# Tuning a nanobody against a GIY-YIG domain protein

The target is a GIY-YIG domain-containing protein from Alphaproteobacteria.

Target sequence: MNSLISWKGPFQLSKLYENRIPFGPGVYRLLSDANDPNSVVYIGAAANLRHEYQREVEVHAQVRMAKASAFAFAETPFANDQAVKLIESYRRRHGRKPLLNSGF

Starting nanobody, numbered sequentially along the chain: QVQLQESGGGLVQAGGSLRLSCATSTHLSRILYMAWFRQAPGKEREFVAVLDGLDGSTDYANSVKNRFTISRDNAKNTVYLQMNSLKPEDTAVYYCAAFYRSRSGGLRSLFKNWGQGTQVTVSS

Co-folded model of the target and the binder:
Amino acid sequence: MNSLISWKGPFQLSKLYENRIPFGPGVYRLLSDANDPNSVVYIGAAANLRHEYQREVEVHAQVRMAKASAFAFAETPFANDQAVKLIESYRRRHGRKPLLNSGF
Amino acid sequence: QVQLQESGGGLVQAGGSLRLSCATSTHLSRILYMAWFRQAPGKEREFVAVLDGLDGSTDYANSVKNRFTISRDNAKNTVYLQMNSLKPEDTAVYYCAAFYRSRSGGLRSLFKNWGQGTQVTVSS
Repeated sequence: MNSLISWKGPFQLSKLYENRIPFGPGVYRLLSDANDPNSVVYIGAAANLRHEYQREVEVHAQVRMAKASAFAFAETPFANDQAVKLIESYRRRHGRKPLLNSGF
Repeated sequence: QVQLQESGGGLVQAGGSLRLSCATSTHLSRILYMAWFRQAPGKEREFVAVLDGLDGSTDYANSVKNRFTISRDNAKNTVYLQMNSLKPEDTAVYYCAAFYRSRSGGLRSLFKNWGQGTQVTVSS
């Protein structure tokens, strides 16, 4: 439950939706299923949300087996700090980091 | 930035085999996807094979399925493309690509890097 953040999306990773993503800083979630809000596979921070969305769209287009298929976001000037908190909250609820946040 | 160096290309007769190598400048555990693409003269670059760095799963273009195998050696930070039963249609420049997240301006961003390519020529 994300009671403190008003998430926008999710948007399928497609060029059709890129103009819905603002240029400013924020936090984002990658989902493996746009229709399942629990299918979070990555939580990150971006200085420019649209540029990060465009990069994710490129990977999705080039890698058929890519885990991420959708992108949800929230604008914030405190993106890095908020992403850390969101990852920790996820870890507390699920006993692990999101799938694509592991390995580092 | 992840640097990629392909090797192992060359001239081979149809039905033959080659193994391409892609050495990376970082641990493979830091890379989301390692992939091979190829580009024949006058054609667009096309997907060949991909390996998921996290769970080890693989996928292939239909045209190379059951003939090509992507694999890795984590100790050498190297990804391979074993190409068997080669056909003249496989003639192309083969590119290694890495999809990874790294810090840029204090935040993690997604990057895609390409190697310079290695030529494979399959004679009939």

All structures and outcomes here are model predictions, and none has been checked by experiment.

## CDR3 and the target's helical face

What happens when the binder's CDR3 takes the swaps R101L and L110Q? They are predicted to be very harmful, and the model can no longer place the binder reliably. In the starting design, our first baseline, R101 forms a salt bridge with target E56, while L110 rests against target R55, E56 and V59. Losing a charge and making a greasy contact polar could both matter.

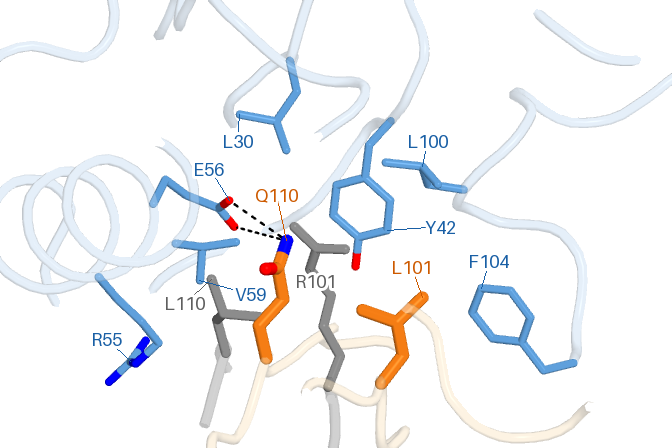
L110Q and R101L near target Y42, R55, E56 and V59, with old side chains gray, new ones orange and target residues blue. Only one of the repeated predictions is pictured each time, with dashes for its possible hydrogen bonds; the text counts only contacts that most of the models share.

Do two hydrophobic swaps, F99M and L110I, suit this surface? The modelled interaction gets much weaker, with no dependable pose. Binder F99 normally covers target V59 and V63. Methionine lacks its flat ring and isoleucine branches earlier than leucine, so shape may count alongside hydrophobicity.

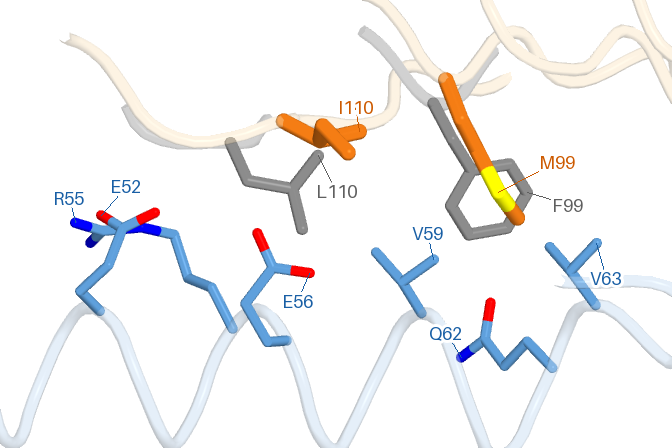
L110I and F99M beside target R55, E56, V59 and V63.

How about L107F with R108S, in the same loop? This candidate is predicted to strengthen binding and becomes the baseline. F107 lays a larger surface against leucine's former partners, target A45, A46, A47 and N80. Where R108 only grazed the target, S108 hydrogen-bonds to its Y28 and Y42 and pairs backbones with its A45. Binder G105 also gains a backbone bond to target N80. Either swap could be responsible.

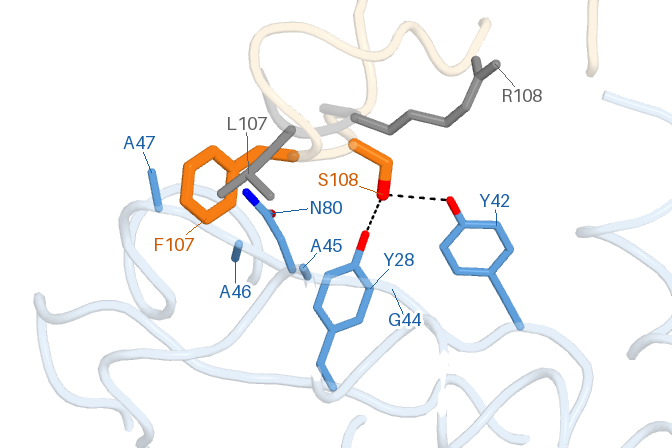
L107F and R108S with target Y28, Y42, A45, A46, A47 and N80.

## CDR2 and neighbouring loops

What if G53V in CDR2 accompanies L110A? The pair is predicted to be strongly deleterious. Binder position 53 makes no lasting contact with either side chain. Alanine at 110, however, is too short to cover target R55, E56 and V59, and binder R101 loses a salt bridge to target E52.

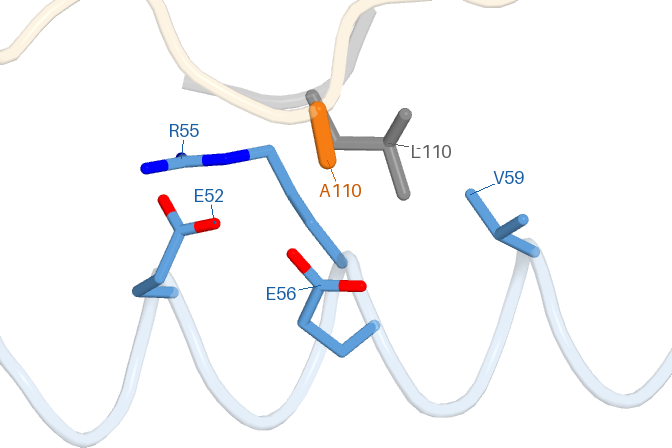
L110A facing target E52, R55, E56 and V59.

And if G53V comes with S57R instead? The modelled interaction gets stronger, and both swaps enter the baseline. Binder S57 hardly reached target M65, whereas R57 lies along it and hydrogen-bonds to its backbone, despite the like charge of target K67 nearby. V53 still makes no lasting contact. Its presence here suggests that L110A was the previous candidate's main problem.

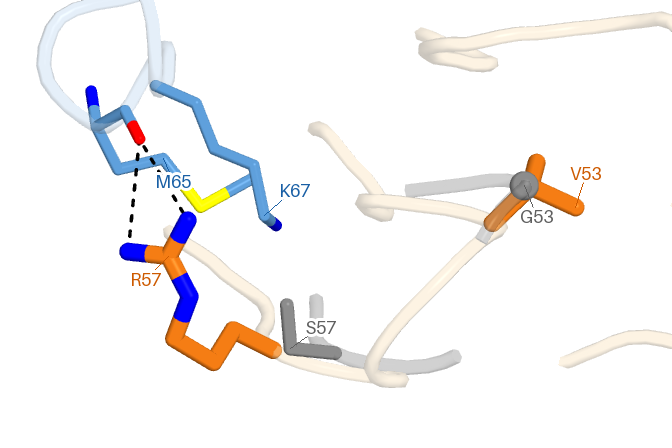
S57R and G53V near target M65 and K67.

Can the binder take Y33E in CDR1 along with R57Y and R101K? Together they are predicted to weaken binding greatly, leaving the pose uncertain. Binder Y33 had leaned on target V63 and A66 and bonded to the backbone of K67, a role glutamate seems poorly shaped for. The swaps also remove the arginines that engaged target M65, E52 and E56, so the blame cannot be divided.

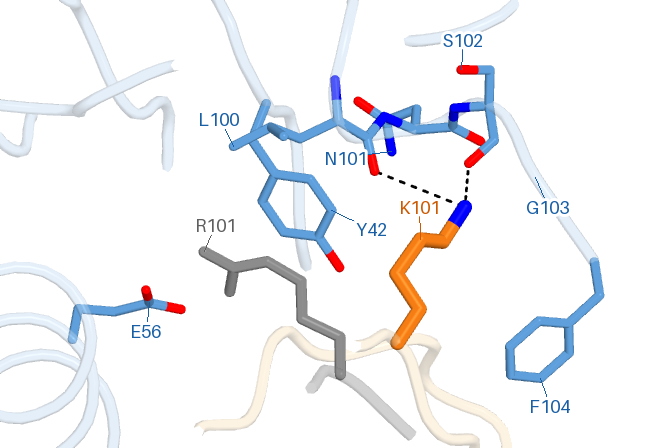
R101K among target Y42, E56, L100 and F104.

What do Y33R and S108N do? They are predicted to be very harmful. Binder R33 still meets target V63 but gives up A66 and the bond to K67. N108 loses serine's hydrogen bonds and merely brushes target R55. New contacts elsewhere, including binder L32 against target L100, evidently do not compensate.

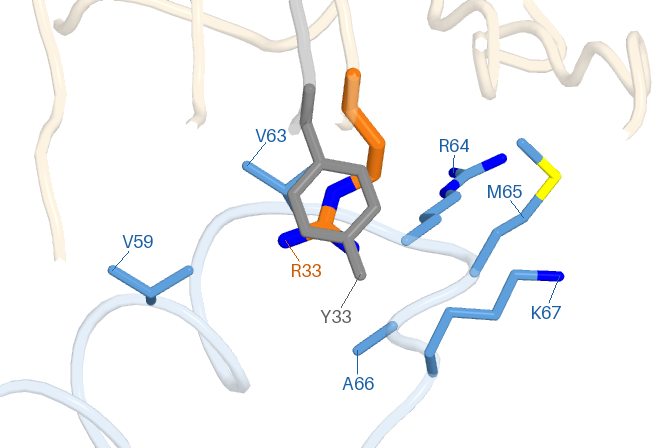
Y33R beside target V59, V63, A66 and K67.

Are the modest swaps L32I, D55N and F107Y tolerated? Predicted binding weakens sharply. Binder position 32 only skims target L100 either way, but neutral N55 forfeits the salt bridge to target K67, and R57 loses its bond to target M65. Y107 keeps the target's alanines while leaving its N80. The lost charge pairing is one plausible cause.

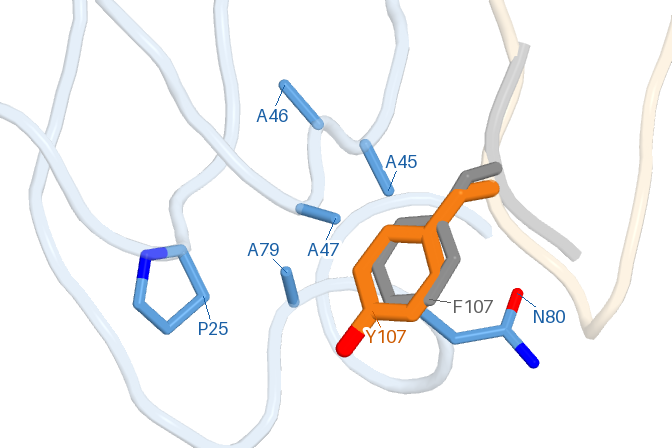
F107Y against target A45, A46, A47 and N80.

## Around the base and tip of CDR3

Is there room for G106H and L110Y? This candidate is predicted to be strongly deleterious. Binder H106 settles against target N80, which glycine scarcely touched, while Y110 retains target R55 and V59 but loses E56. So small a change in contacts does not explain so large a drop.

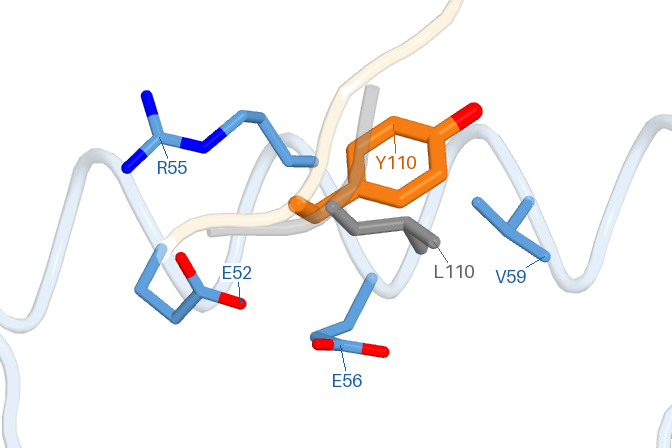
L110Y with target E52, R55, E56 and V59.

How does the binder fare with L32M, Y33W and R101K? The modelled interaction gets far weaker, and no reliable pose emerges. Tryptophan lacks the hydroxyl of binder Y33, and lysine may not span target E52 and E56 as arginine's broad tip does. Binder L32 had little contact to lose.

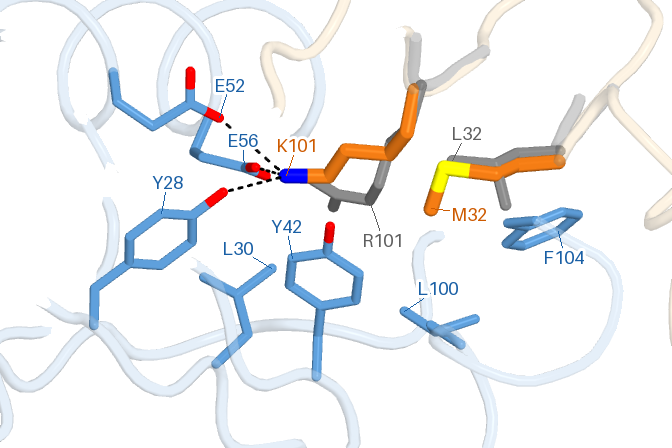
R101K and L32M near target Y42, E52, E56 and L100.

What follows from combining F99L, S109R and L110N? Binding is predicted to weaken greatly, again without a trustworthy pose. Both binder side chains covering target V59 change at once. In addition, S109 had hydrogen-bonded to target R55, which an arginine might repel.

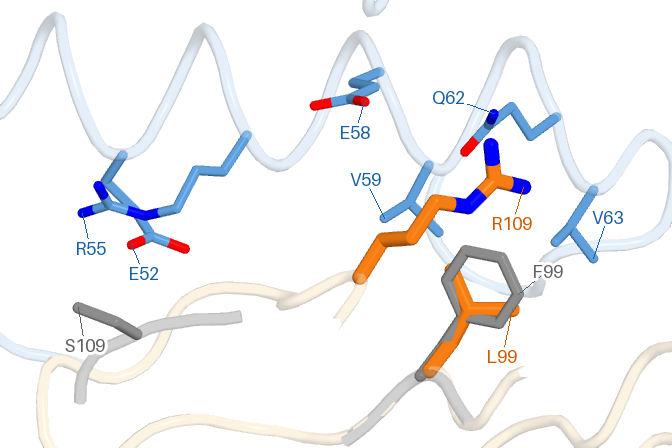
S109R and F99L laid onto the baseline's pose, near target R55, V59 and V63.

Would L54W in CDR2 work with S109D? The pair is predicted to be very harmful. Binder W54 leaves target L99 for G103 and F104. D109 makes a salt bridge with target R55 but also sits near the target's negative E52, which may offset that gain.

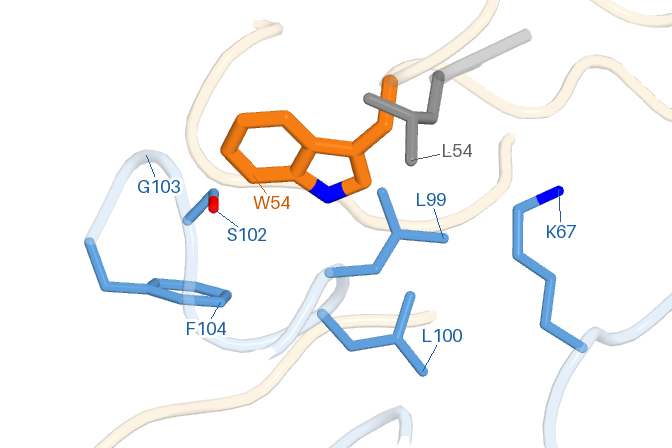
L54W among target K67, L99, G103 and F104.

What about smaller side chains, through F107V and L110A? The modelled interaction gets much weaker. Binder V107 loses the target's A45–A47 stretch, and A110 keeps just a backbone bond to target E52. Binder R101 also loses its bridge to that glutamate. Two hydrophobic patches appear to be left uncovered.

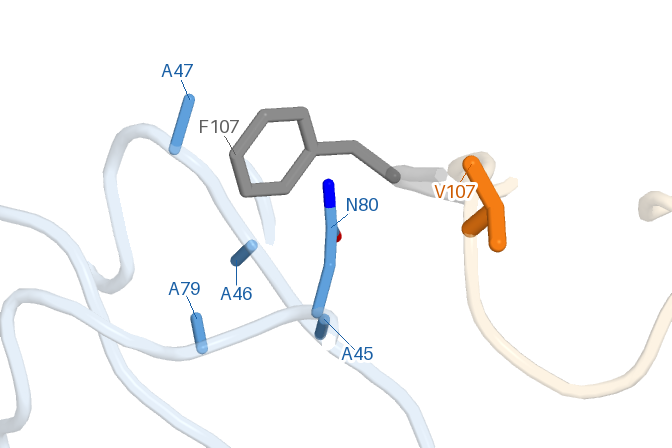
F107V opposite target A45, A46, A47 and N80.

## Contacts with target K67 and N80

Does lengthening two side chains, with D52E and G106L, change much? It is predicted to be strongly deleterious. Binder E52 keeps the salt bridge to target K67 and adds contact with M65, while L106 touches and backbone-bonds to target N80. Binder K112 stops resting on target Q62, but the contacts otherwise leave this outcome unexplained.

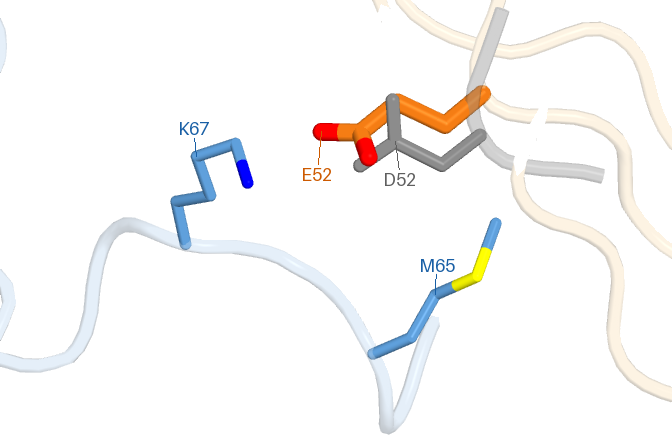
D52E beside target M65 and K67.

Can the glycines at CDR3's tip become amides, as G105N and G106Q? These swaps are predicted to weaken binding. Binder Q106 hydrogen-bonds to target N80, but position 105 loses its own backbone bond to it. The loop may depend on glycine's freedom to turn tightly.

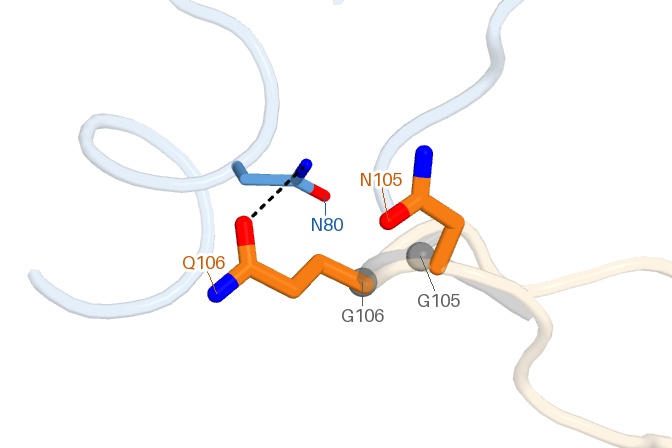
G106Q and G105N near target N80.

How does F107V do when paired with S109Q? This candidate is predicted to be harmful. Binder V107 reaches target A45 and A46 but not A47 or N80. Q109 lies against target R55 without the hydrogen bond serine made.

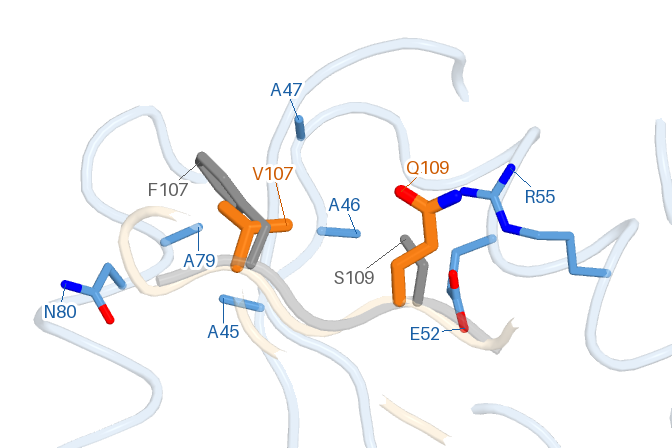
F107V and S109Q with target A45, A46, A47, R55 and N80.

## The CDR3 stretch facing target Y42 and R55

What is the effect of F99M with S109G? Predicted binding weakens greatly, and the binder's placement becomes unreliable. The candidate removes both the ring over target V59 and V63 and the hydroxyl available to target R55.

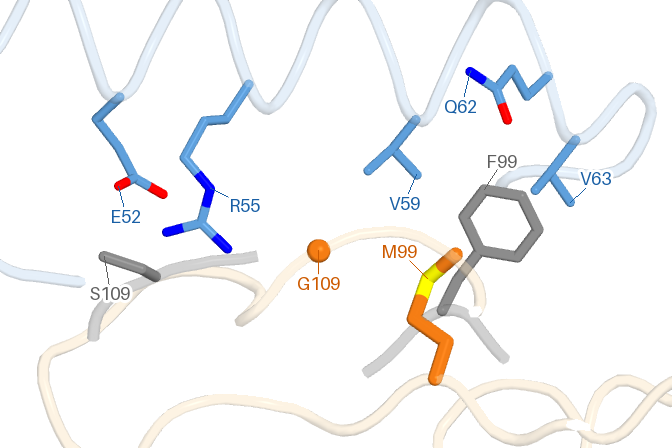
F99M and S109G near target R55, V59 and V63.

And F99M with S108K? This pair too is predicted to be very harmful, with no settled pose. Lysine is unlikely to copy serine's short-range bonds to target Y28 and Y42. Still, every candidate replacing binder F99 has lost its pose, which casts suspicion on that swap without isolating it.

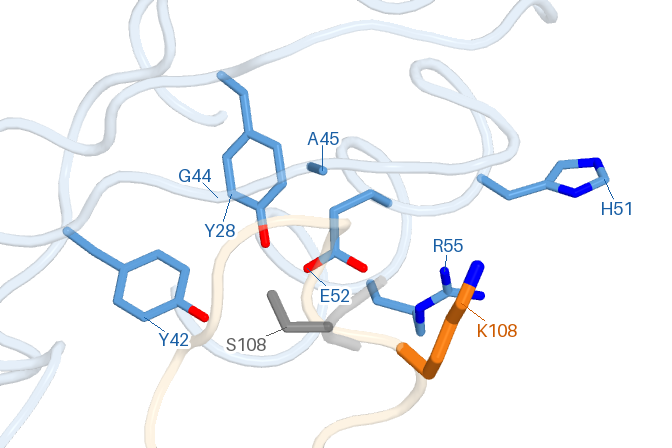
S108K laid onto the baseline's pose, near target Y28, Y42 and A45.

Where do L51M in CDR2, S108I and S109Q lead? Together they are predicted to be beneficial, and all are carried forward. Binder M51, like leucine, only grazes target M65. I108 trades serine's hydrogen bonds for hydrophobic contact with target F104, and Q109 here hydrogen-bonds to target R55. Binder Y33 regains target V59, and G106 makes a backbone bond to target N80. No single swap can claim the gain, though it suggests F107V was the liability when S109Q appeared earlier.

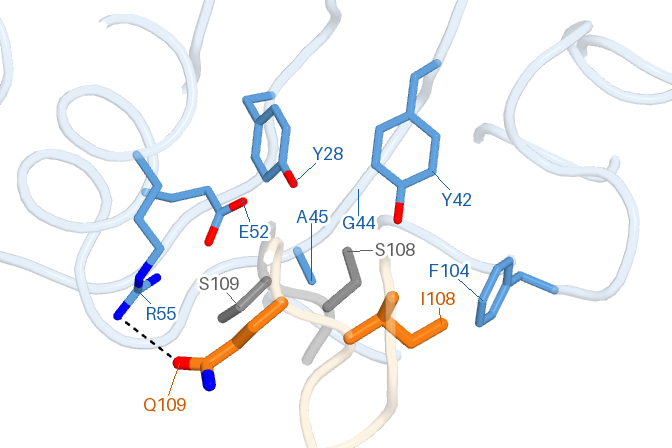
S108I and S109Q with target Y28, Y42, R55 and F104.

## What this target wants

The best design carries L51M, G53V, S57R, L107F, R108I and S109Q relative to the start. It is predicted to bind far better, with a confidently modelled interface.

Final sequence: QVQLQESGGGLVQAGGSLRLSCATSTHLSRILYMAWFRQAPGKEREFVAVMDVLDGRTDYANSVKNRFTISRDNAKNTVYLQMNSLKPEDTAVYYCAAFYRSRSGGFIQLFKNWGQGTQVTVSS

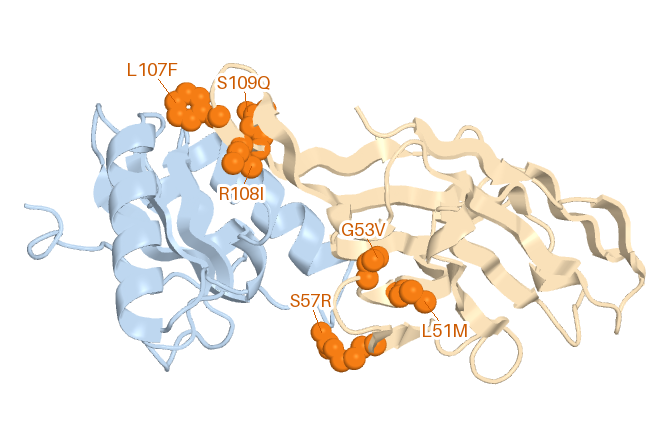
The final complex, with the target pale blue, the binder pale orange and side chains that differ from the start as orange spheres.

The predictions favor well-fitted hydrophobic cover: binder Y33, F99 and L110 around target V59 and V63, F107 over target A45–A47, and L54 against target L99. Around these, they favor complementary charges, with binder D52 and D55 at target K67, D59 at target R64, R101 at target E56 and K112 at target E58. Binder R57 adds a bond to the backbone of target M65.

There is some freedom at binder 108, where serine bonds to the target's tyrosines or isoleucine meets its F104. Position 109 suits a neutral polar partner for target R55.

The predictions argue against replacing binder Y33, F99, R101 or L110, even conservatively. They also disfavor shrinking F107, neutralizing D55, charging position 109 and enlarging G105 or G106. Because the swaps always came in groups, these lessons rest on combinations, and those that recur deserve the most weight.